User: The target is the toll/interleukin-1 receptor-like protein from Camelina sativa.

Target sequence: MSSSSSPAPPGNYDVFLSFRGEDTRRTVASYLYKQLVNRGIYTFKDDPRIELGDSIPEKLEEAIKSSRFAVVVISKSYATSKWCLDELHLIMKLRLEEKICVIPVFYDVFPSDVKNLRGTFGLTCHRSCKLAQKIPKWRVALRRIGNRKGAESSK

Starting minibinder: ERRREEEERRRRRRRRRFGDDGDFDEDFFGSPEATKFRIIDIIMTTMMRYYEARYRRASRRGGDDDAEEFRRFLRQFRNYRRSMRELRRQ

A model of the two together, with the target as the first chain:
Amino acid sequence: MSSSSSPAPPGNYDVFLSFRGEDTRRTVASYLYKQLVNRGIYTFKDDPRIELGDSIPEKLEEAIKSSRFAVVVISKSYATSKWCLDELHLIMKLRLEEKICVIPVFYDVFPSDVKNLRGTFGLTCHRSCKLAQKIPKWRVALRRIGNRKGAESSK
Amino acid sequence: ERRREEEERRRRRRRRRFGDDGDFDEDFFGSPEATKFRIIDIIMTTMMRYYEARYRRASRRGGDDDAEEFRRFLRQFRNYRRSMRELRRQ
Repeated sequence: MSSSSSPAPPGNYDVFLSFRGEDTRRTVASYLYKQLVNRGIYTFKDDPRIELGDSIPEKLEEAIKSSRFAVVVISKSYATSKWCLDELHLIMKLRLEEKICVIPVFYDVFPSDVKNLRGTFGLTCHRSCKLAQKIPKWRVALRRIGNRKGAESSK
Repeated sequence: ERRREEEERRRRRRRRRFGDDGDFDEDFFGSPEATKFRIIDIIMTTMMRYYEARYRRASRRGGDDDAEEFRRFLRQFRNYRRSMRELRRQ
């Protein structure tokens, strides 16, 4: 048994908030976090300024796996973040396994641009990085979430 | 038979979607505050539907965990609705 006094049981969070801090930390992401927390909804929000390492930290992976919902704020620069894309891949995998409920928030982007991989969602900024082998799974995740009903900031 | 109020809401939604008053509606809904309220409302409503569906399945099997989750979230959802009504009155 772990020596920790508070183990991380399943369902520890109601909501995992996936977002690109550069686009949304001072706008929609902070607003949603405050509104959810103020209503007693256990919400995980992590906004690293530097993405050290090839994959998301175990902390983020554990938070996603222990969340009932993933609120995914897809913004202009979301797909320029390798950790956002890794989160999205895990989230959509868990959604396919029916272990998490996914709520997309298309913030100043069109769902059709996400699902059709247009603009930044074409992942061209990652083709020359050492993580280019992840691009196929990231494309699948973007197509899947772009096809789901969610909130749209332009509506 | 369906309630008349429900059909009126569907007509309003269809009319808003297909109407020619979109210029004023877009300007009105373009405010940062209106956008934020719309986003949080969709999130809260989606969560409510999820917990309600799980409660209904658990009630058929006699499960108490999903019923407890539903009752906890229902209180939070009612408080949310009350706060939105107060904002509209201001």

Advisor: The structures and binding effects discussed here are all computed rather than measured, so they may be mistaken.

User: What does Y50V do to the binder?

Advisor: The modelled interaction gets stronger. Tyr50, in the binder's second helix, lies against the target's Arg68, Phe69 and Cys101. Valine keeps the last two, while the binder's Arg54 now packs against Arg68. A compact hydrophobic side chain may fit this patch better than a bulky ring. This mutant becomes the best design so far.

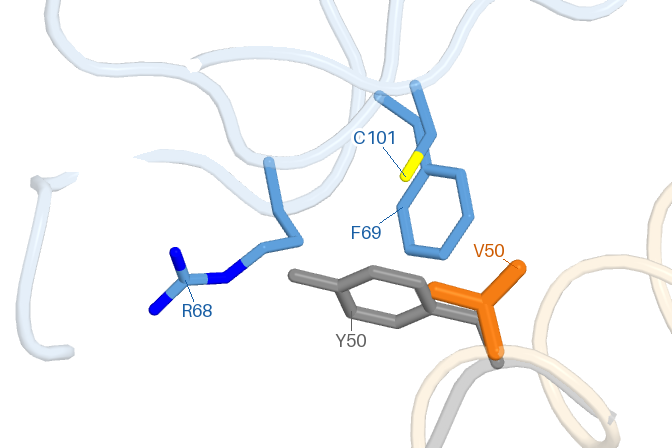
Y50V beside the target's Arg68, Phe69 and Cys101, with the old side chain gray, the new one orange and target residues blue. Throughout, dashed lines are the polar contacts of just the one model drawn; the text follows the consensus of the predictions, so the two can differ.

User: What about F37R+I40L on top of that?

Advisor: The pair is computed to be favorable. Both sit in the second helix, where residue 37 only grazes the target's Tyr31 before and after. Ile40 touches the target's Gln35 and Leu36, whereas Leu40 meets Tyr31, Leu32 and Gln35. The binder's Lys36 also picks up the target's Val28. Leucine's different branching may suit this target helix, but neither swap appears alone, so neither can take the credit. Both join Y50V in the best design so far.

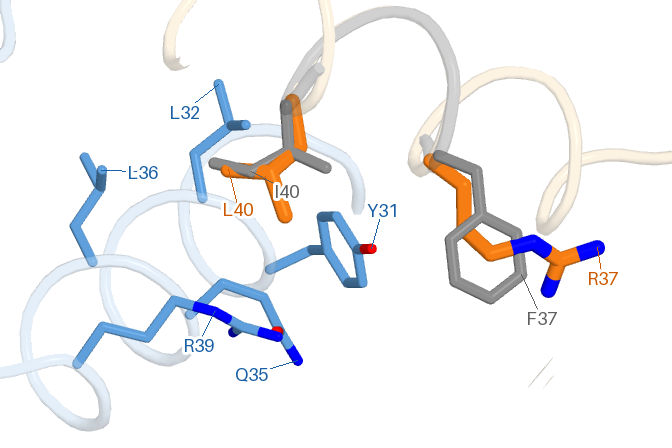
F37R+I40L with the target's Tyr31, Leu32, Gln35, Leu36 and Arg39.

User: How does F29Y+K36H compare with that design?

Advisor: The modelled interaction is about the same. Binder residue 29, in a loop, has no lasting target contact either way. In the second helix, His36 keeps lysine's contacts with the target's Val28 and Tyr31, adds Thr27, and both packs against and hydrogen-bonds to Tyr107. Meanwhile the binder's Arg38 loses a hydrogen bond to the backbone of the target's Glu152. Neither swap is kept.

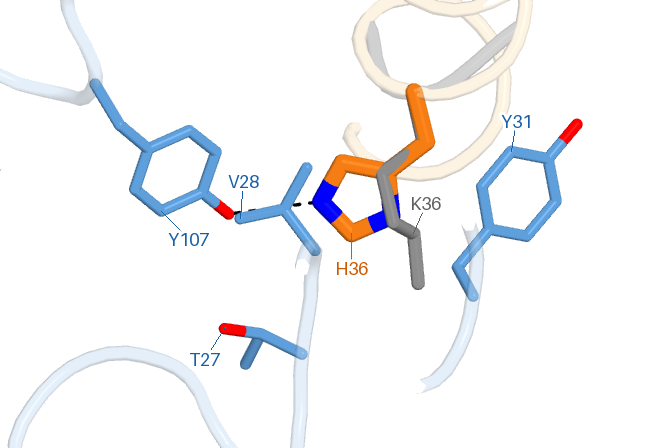
K36H with the target's Thr27, Val28, Tyr31 and Tyr107.

User: And F29Y alone?

Advisor: It is computed to be neutral. Tyrosine adds a hydroxyl to a ring that still has no steady partner on the target. A salt bridge appears elsewhere, between the binder's Asp66 and the target's Arg68, without a predicted benefit. Phe29 stays.

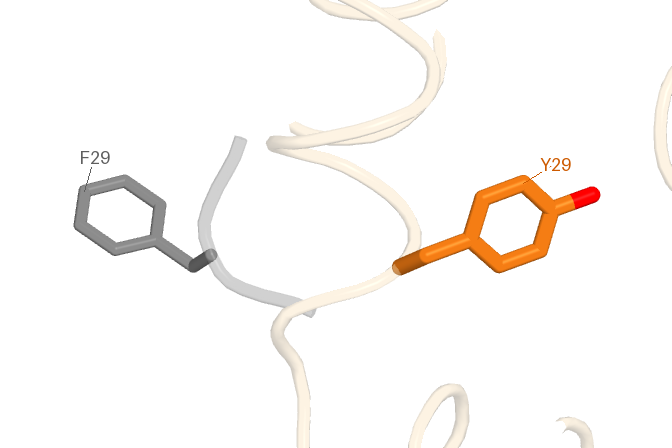
F29Y, with the old binder laid onto the new pose and no target residue close enough to draw.

User: What happens with D25Y?

Advisor: Predicted binding holds level. This swap trades a negative charge for an aromatic ring in the binder's loop, but neither side chain settles against the target. It is not adopted.

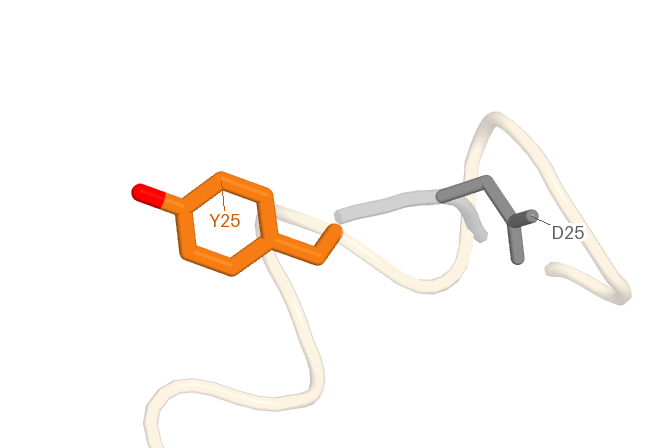
D25Y, with the old binder overlaid on the new pose and no target residue near enough to show.

User: What does K36F do?

Advisor: The modelled interaction barely changes. Phenylalanine extends lysine's contacts from the target's Val28 and Tyr31 to Thr27 and Tyr107, while the binder's Ile39 loses touch with Tyr107. The ring may partly be taking over a neighbor's packing. The binder keeps Lys36.

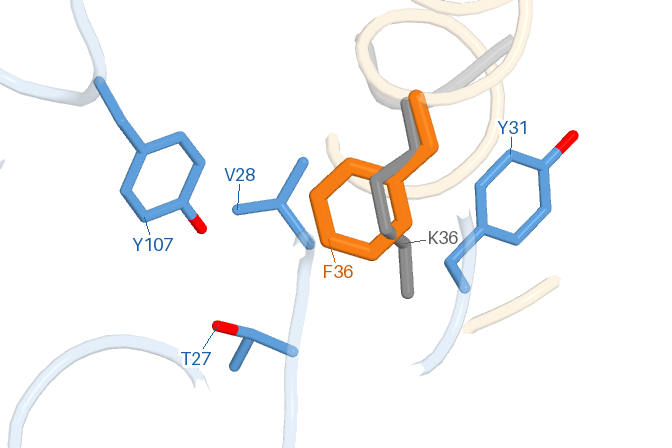
K36F among the target's Thr27, Val28, Tyr31 and Tyr107.

User: How about E26I+F29Y?

Advisor: Together they are computed to be neutral. Both are binder loop positions without stable target contacts, before or after, so the new isoleucine has no target surface to bury itself against. Both swaps are set aside.

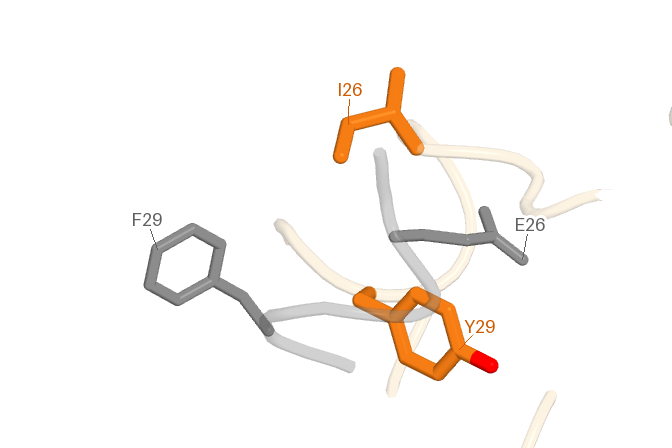
E26I+F29Y, with the old binder superimposed on the new pose and no target residue within drawing range.

User: What is the effect of F28L?

Advisor: The modelled interaction stays much as it is. Neither the aromatic ring nor the smaller leucine at this binder loop position engages the target consistently, so Phe28 remains.

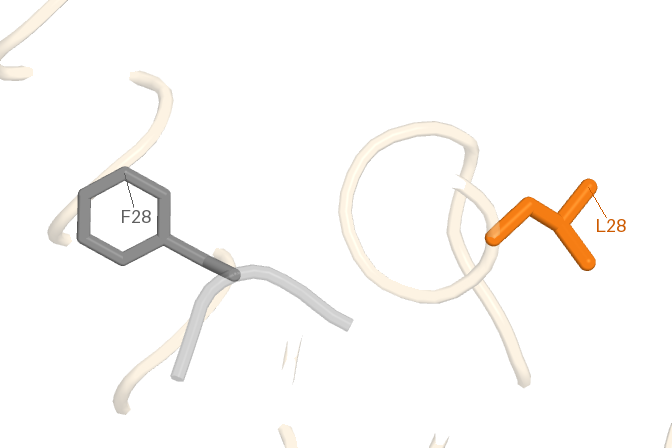
F28L, with the old binder placed on the new pose and no target residue close enough to appear.

User: And G19D+F29Y?

Advisor: This mutant is predicted to bind about as well as the best design so far. Aspartate adds charge and restricts the backbone more than glycine, but both loop positions remain without a regular target partner. Neither swap carries forward.

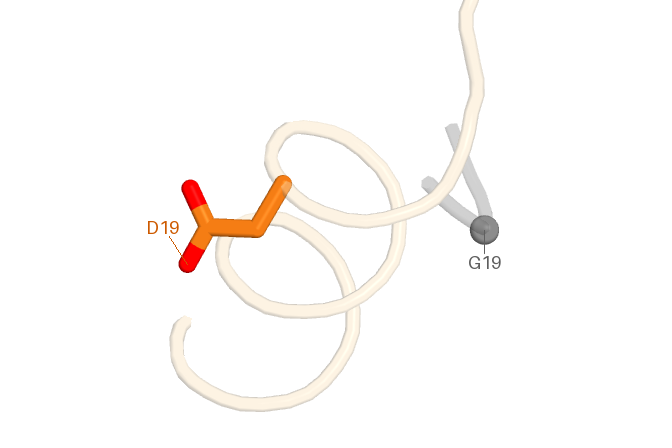
G19D, with the old binder overlaid on the new pose and no target residue near enough to draw.

User: What does Y51L do?

Advisor: The modelled interaction gets weaker. Tyr51, in the binder's second helix, hydrogen-bonds to the target's Asp14 and packs against Arg68 and Phe69. Leucine, which is shorter and has no hydroxyl, retains only Phe69. The binder's Met47 also loses the target's Val15, and its Arg54 stops packing against Arg68. New contacts from the binder's Glu69 to Arg68 and Phe73 to Asp14 apparently fail to compensate. This partly charged site probably suits a ring with a polar tip, though the swap cannot separate the value of the two. Tyr51 stays.

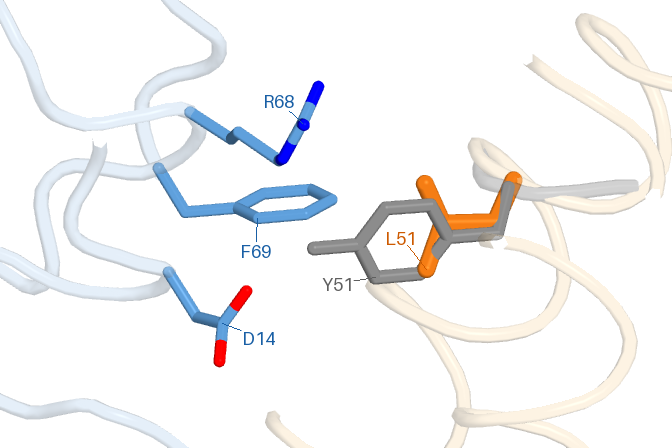
Y51L beside the target's Asp14, Arg68 and Phe69.

User: How does G19D+F28L fare?

Advisor: The combination is computed to be neutral. As in the earlier mutants carrying these swaps, neither loop residue holds a contact with the target. The best design so far is unchanged.

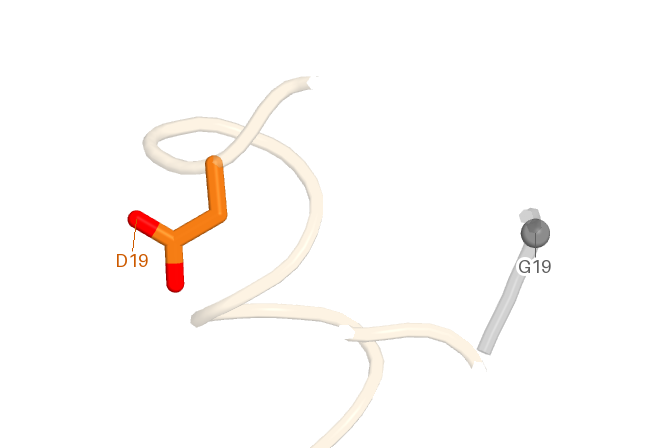
G19D, with the old binder laid over the new pose and no target residue close enough to show.

User: What about E26I by itself?

Advisor: Predicted binding is essentially unchanged, as it is when F29Y accompanies it. Removing this loop charge neither breaks nor creates a steady target contact, and the binder keeps Glu26.

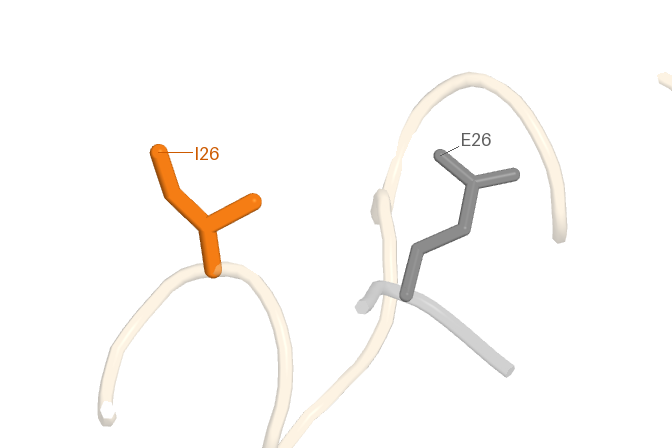
E26I, with the old binder superimposed on the new pose and no target residue near enough to include.

User: And F24T?

Advisor: The modelled interaction hardly moves. A large hydrophobic ring gives way to a small polar side chain, but at a loop position with no persistent hold on the target in either form. The swap is left out.

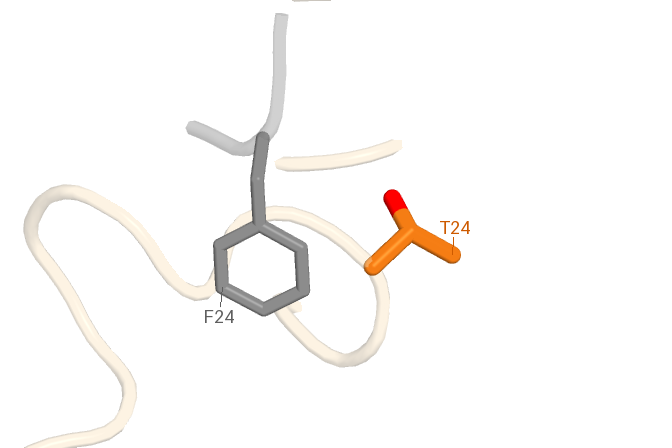
F24T, with the old binder placed on the new pose and no target residue within drawing range.

User: What does K36H do on its own?

Advisor: It is computed to be neutral. Histidine again adds the target's Thr27 and Tyr107 to Val28 and Tyr31, including the hydrogen bond to Tyr107. This time the binder's Arg38 keeps its bonds, so that earlier loss is unlikely to have hidden a gain. The contacts don't explain why a fuller fit brings no benefit. Lys36 remains.

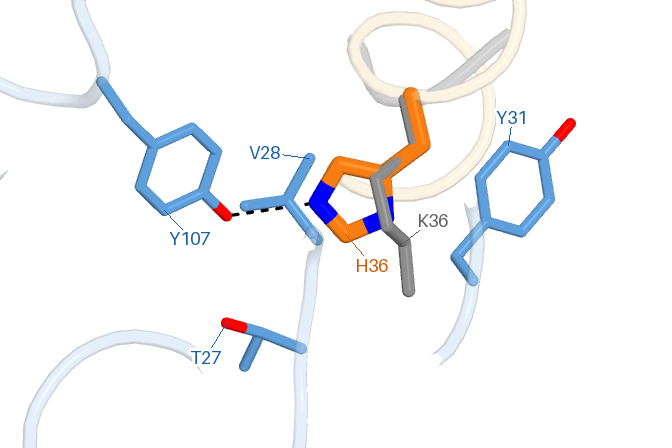
K36H next to the target's Thr27, Val28, Tyr31 and Tyr107.

User: How about D65E+S83E?

Advisor: The modelled interaction is about as strong as before. Both lie in the binder's third helix, where residue 65 has no steady target contact in either form. Ser83 hydrogen-bonds to the target's Arg39, and Glu83 turns that into a salt bridge. Pairing charges costs some of their hydration, which may cancel the attraction. Neither swap is retained.

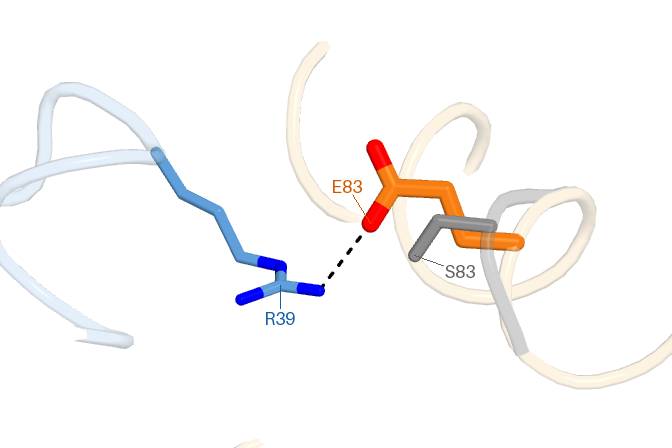
S83E with the target's Arg39.

User: What happens with F29Y+I39V?

Advisor: Predicted binding shows no clear change. Loop residue 29 still has no steady partner. In the second helix, Ile39 touches the target's Leu32, Val105, Tyr107, Ala151 and Ser153. Valine, one carbon smaller, gives up Tyr107 and Ser153 but keeps the three aliphatic partners, which may be the ones that matter. Neither swap is taken up.

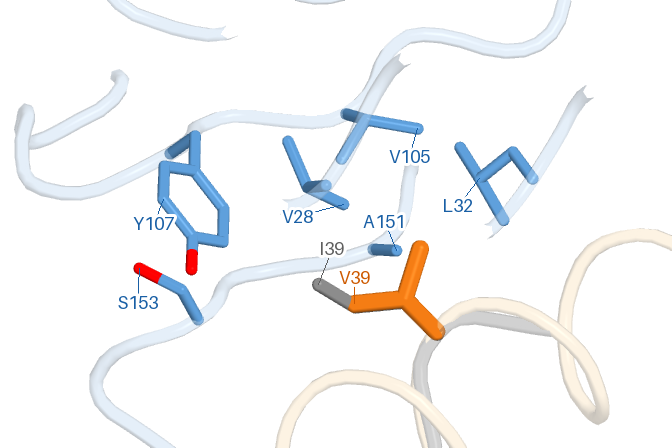
I39V with the target's Val28, Leu32, Val105, Tyr107, Ala151 and Ser153.

User: And R38H?

Advisor: This swap is computed to be neutral. Arg38, in the binder's second helix, hydrogen-bonds to the backbone of the target's Glu152, Ser153 and Lys155 and packs against Lys155. Histidine holds none of these contacts. They are at the target's chain end, which may be too mobile for them to count for much. Arg38 stays.

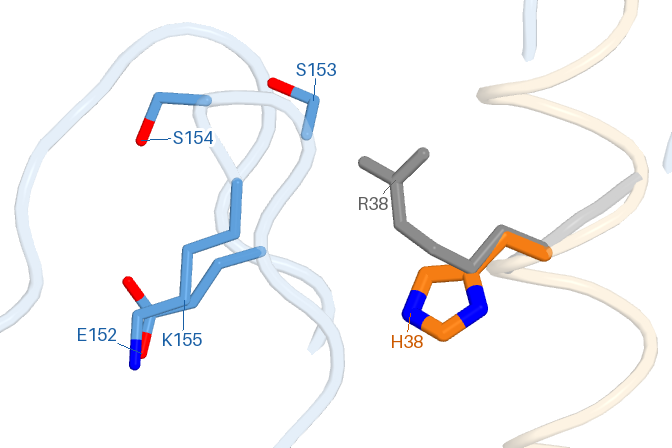
R38H beside the target's Glu152, Ser153, Ser154 and Lys155.

User: Which design is best overall, and what does this target want from a binder?

Advisor: The best carries F37R+I40L+Y50V. Its modelled interaction is far stronger than the starting design's, and its interface is confidently predicted.

Final sequence: ERRREEEERRRRRRRRRFGDDGDFDEDFFGSPEATKRRILDIIMTTMMRVYEARYRRASRRGGDDDAEEFRRFLRQFRNYRRSMRELRRQ

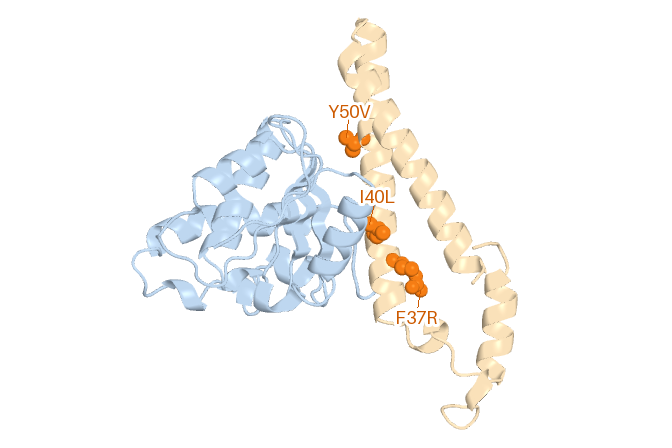
The whole final complex, with the target pale blue, the binder pale orange and side chains that differ from the start as orange spheres.

The predictions favor a helix with a hydrophobic face. The binder's Ile39, Leu40, Ile42, Ile43, Met44, Thr46, Met47 and Val50 cover a largely nonpolar target surface that includes Val15, Leu32, Ile41, Phe69, Val71, Cys101, Ile103, Val105 and Ala151. Of those binder positions, only 39, 40 and 50 are varied here. Position 50 does better with valine than tyrosine, 39 accepts isoleucine or valine, and leucine at 40 is favored in company with Arg37.

Around that core, the modelled contacts are more polar. The binder's Tyr51 and Arg72 meet the target's Asp14, its Glu69 pairs with Arg68, and its Ser83 bonds to Arg39, where glutamate serves about as well.

The predictions argue against replacing Tyr51 with leucine, which lacks both its ring and its hydrogen bond. They also give little reason to pursue extra contacts at binder position 36, bonds to the target's tail from position 38, or swaps at loop positions that never settle against the target.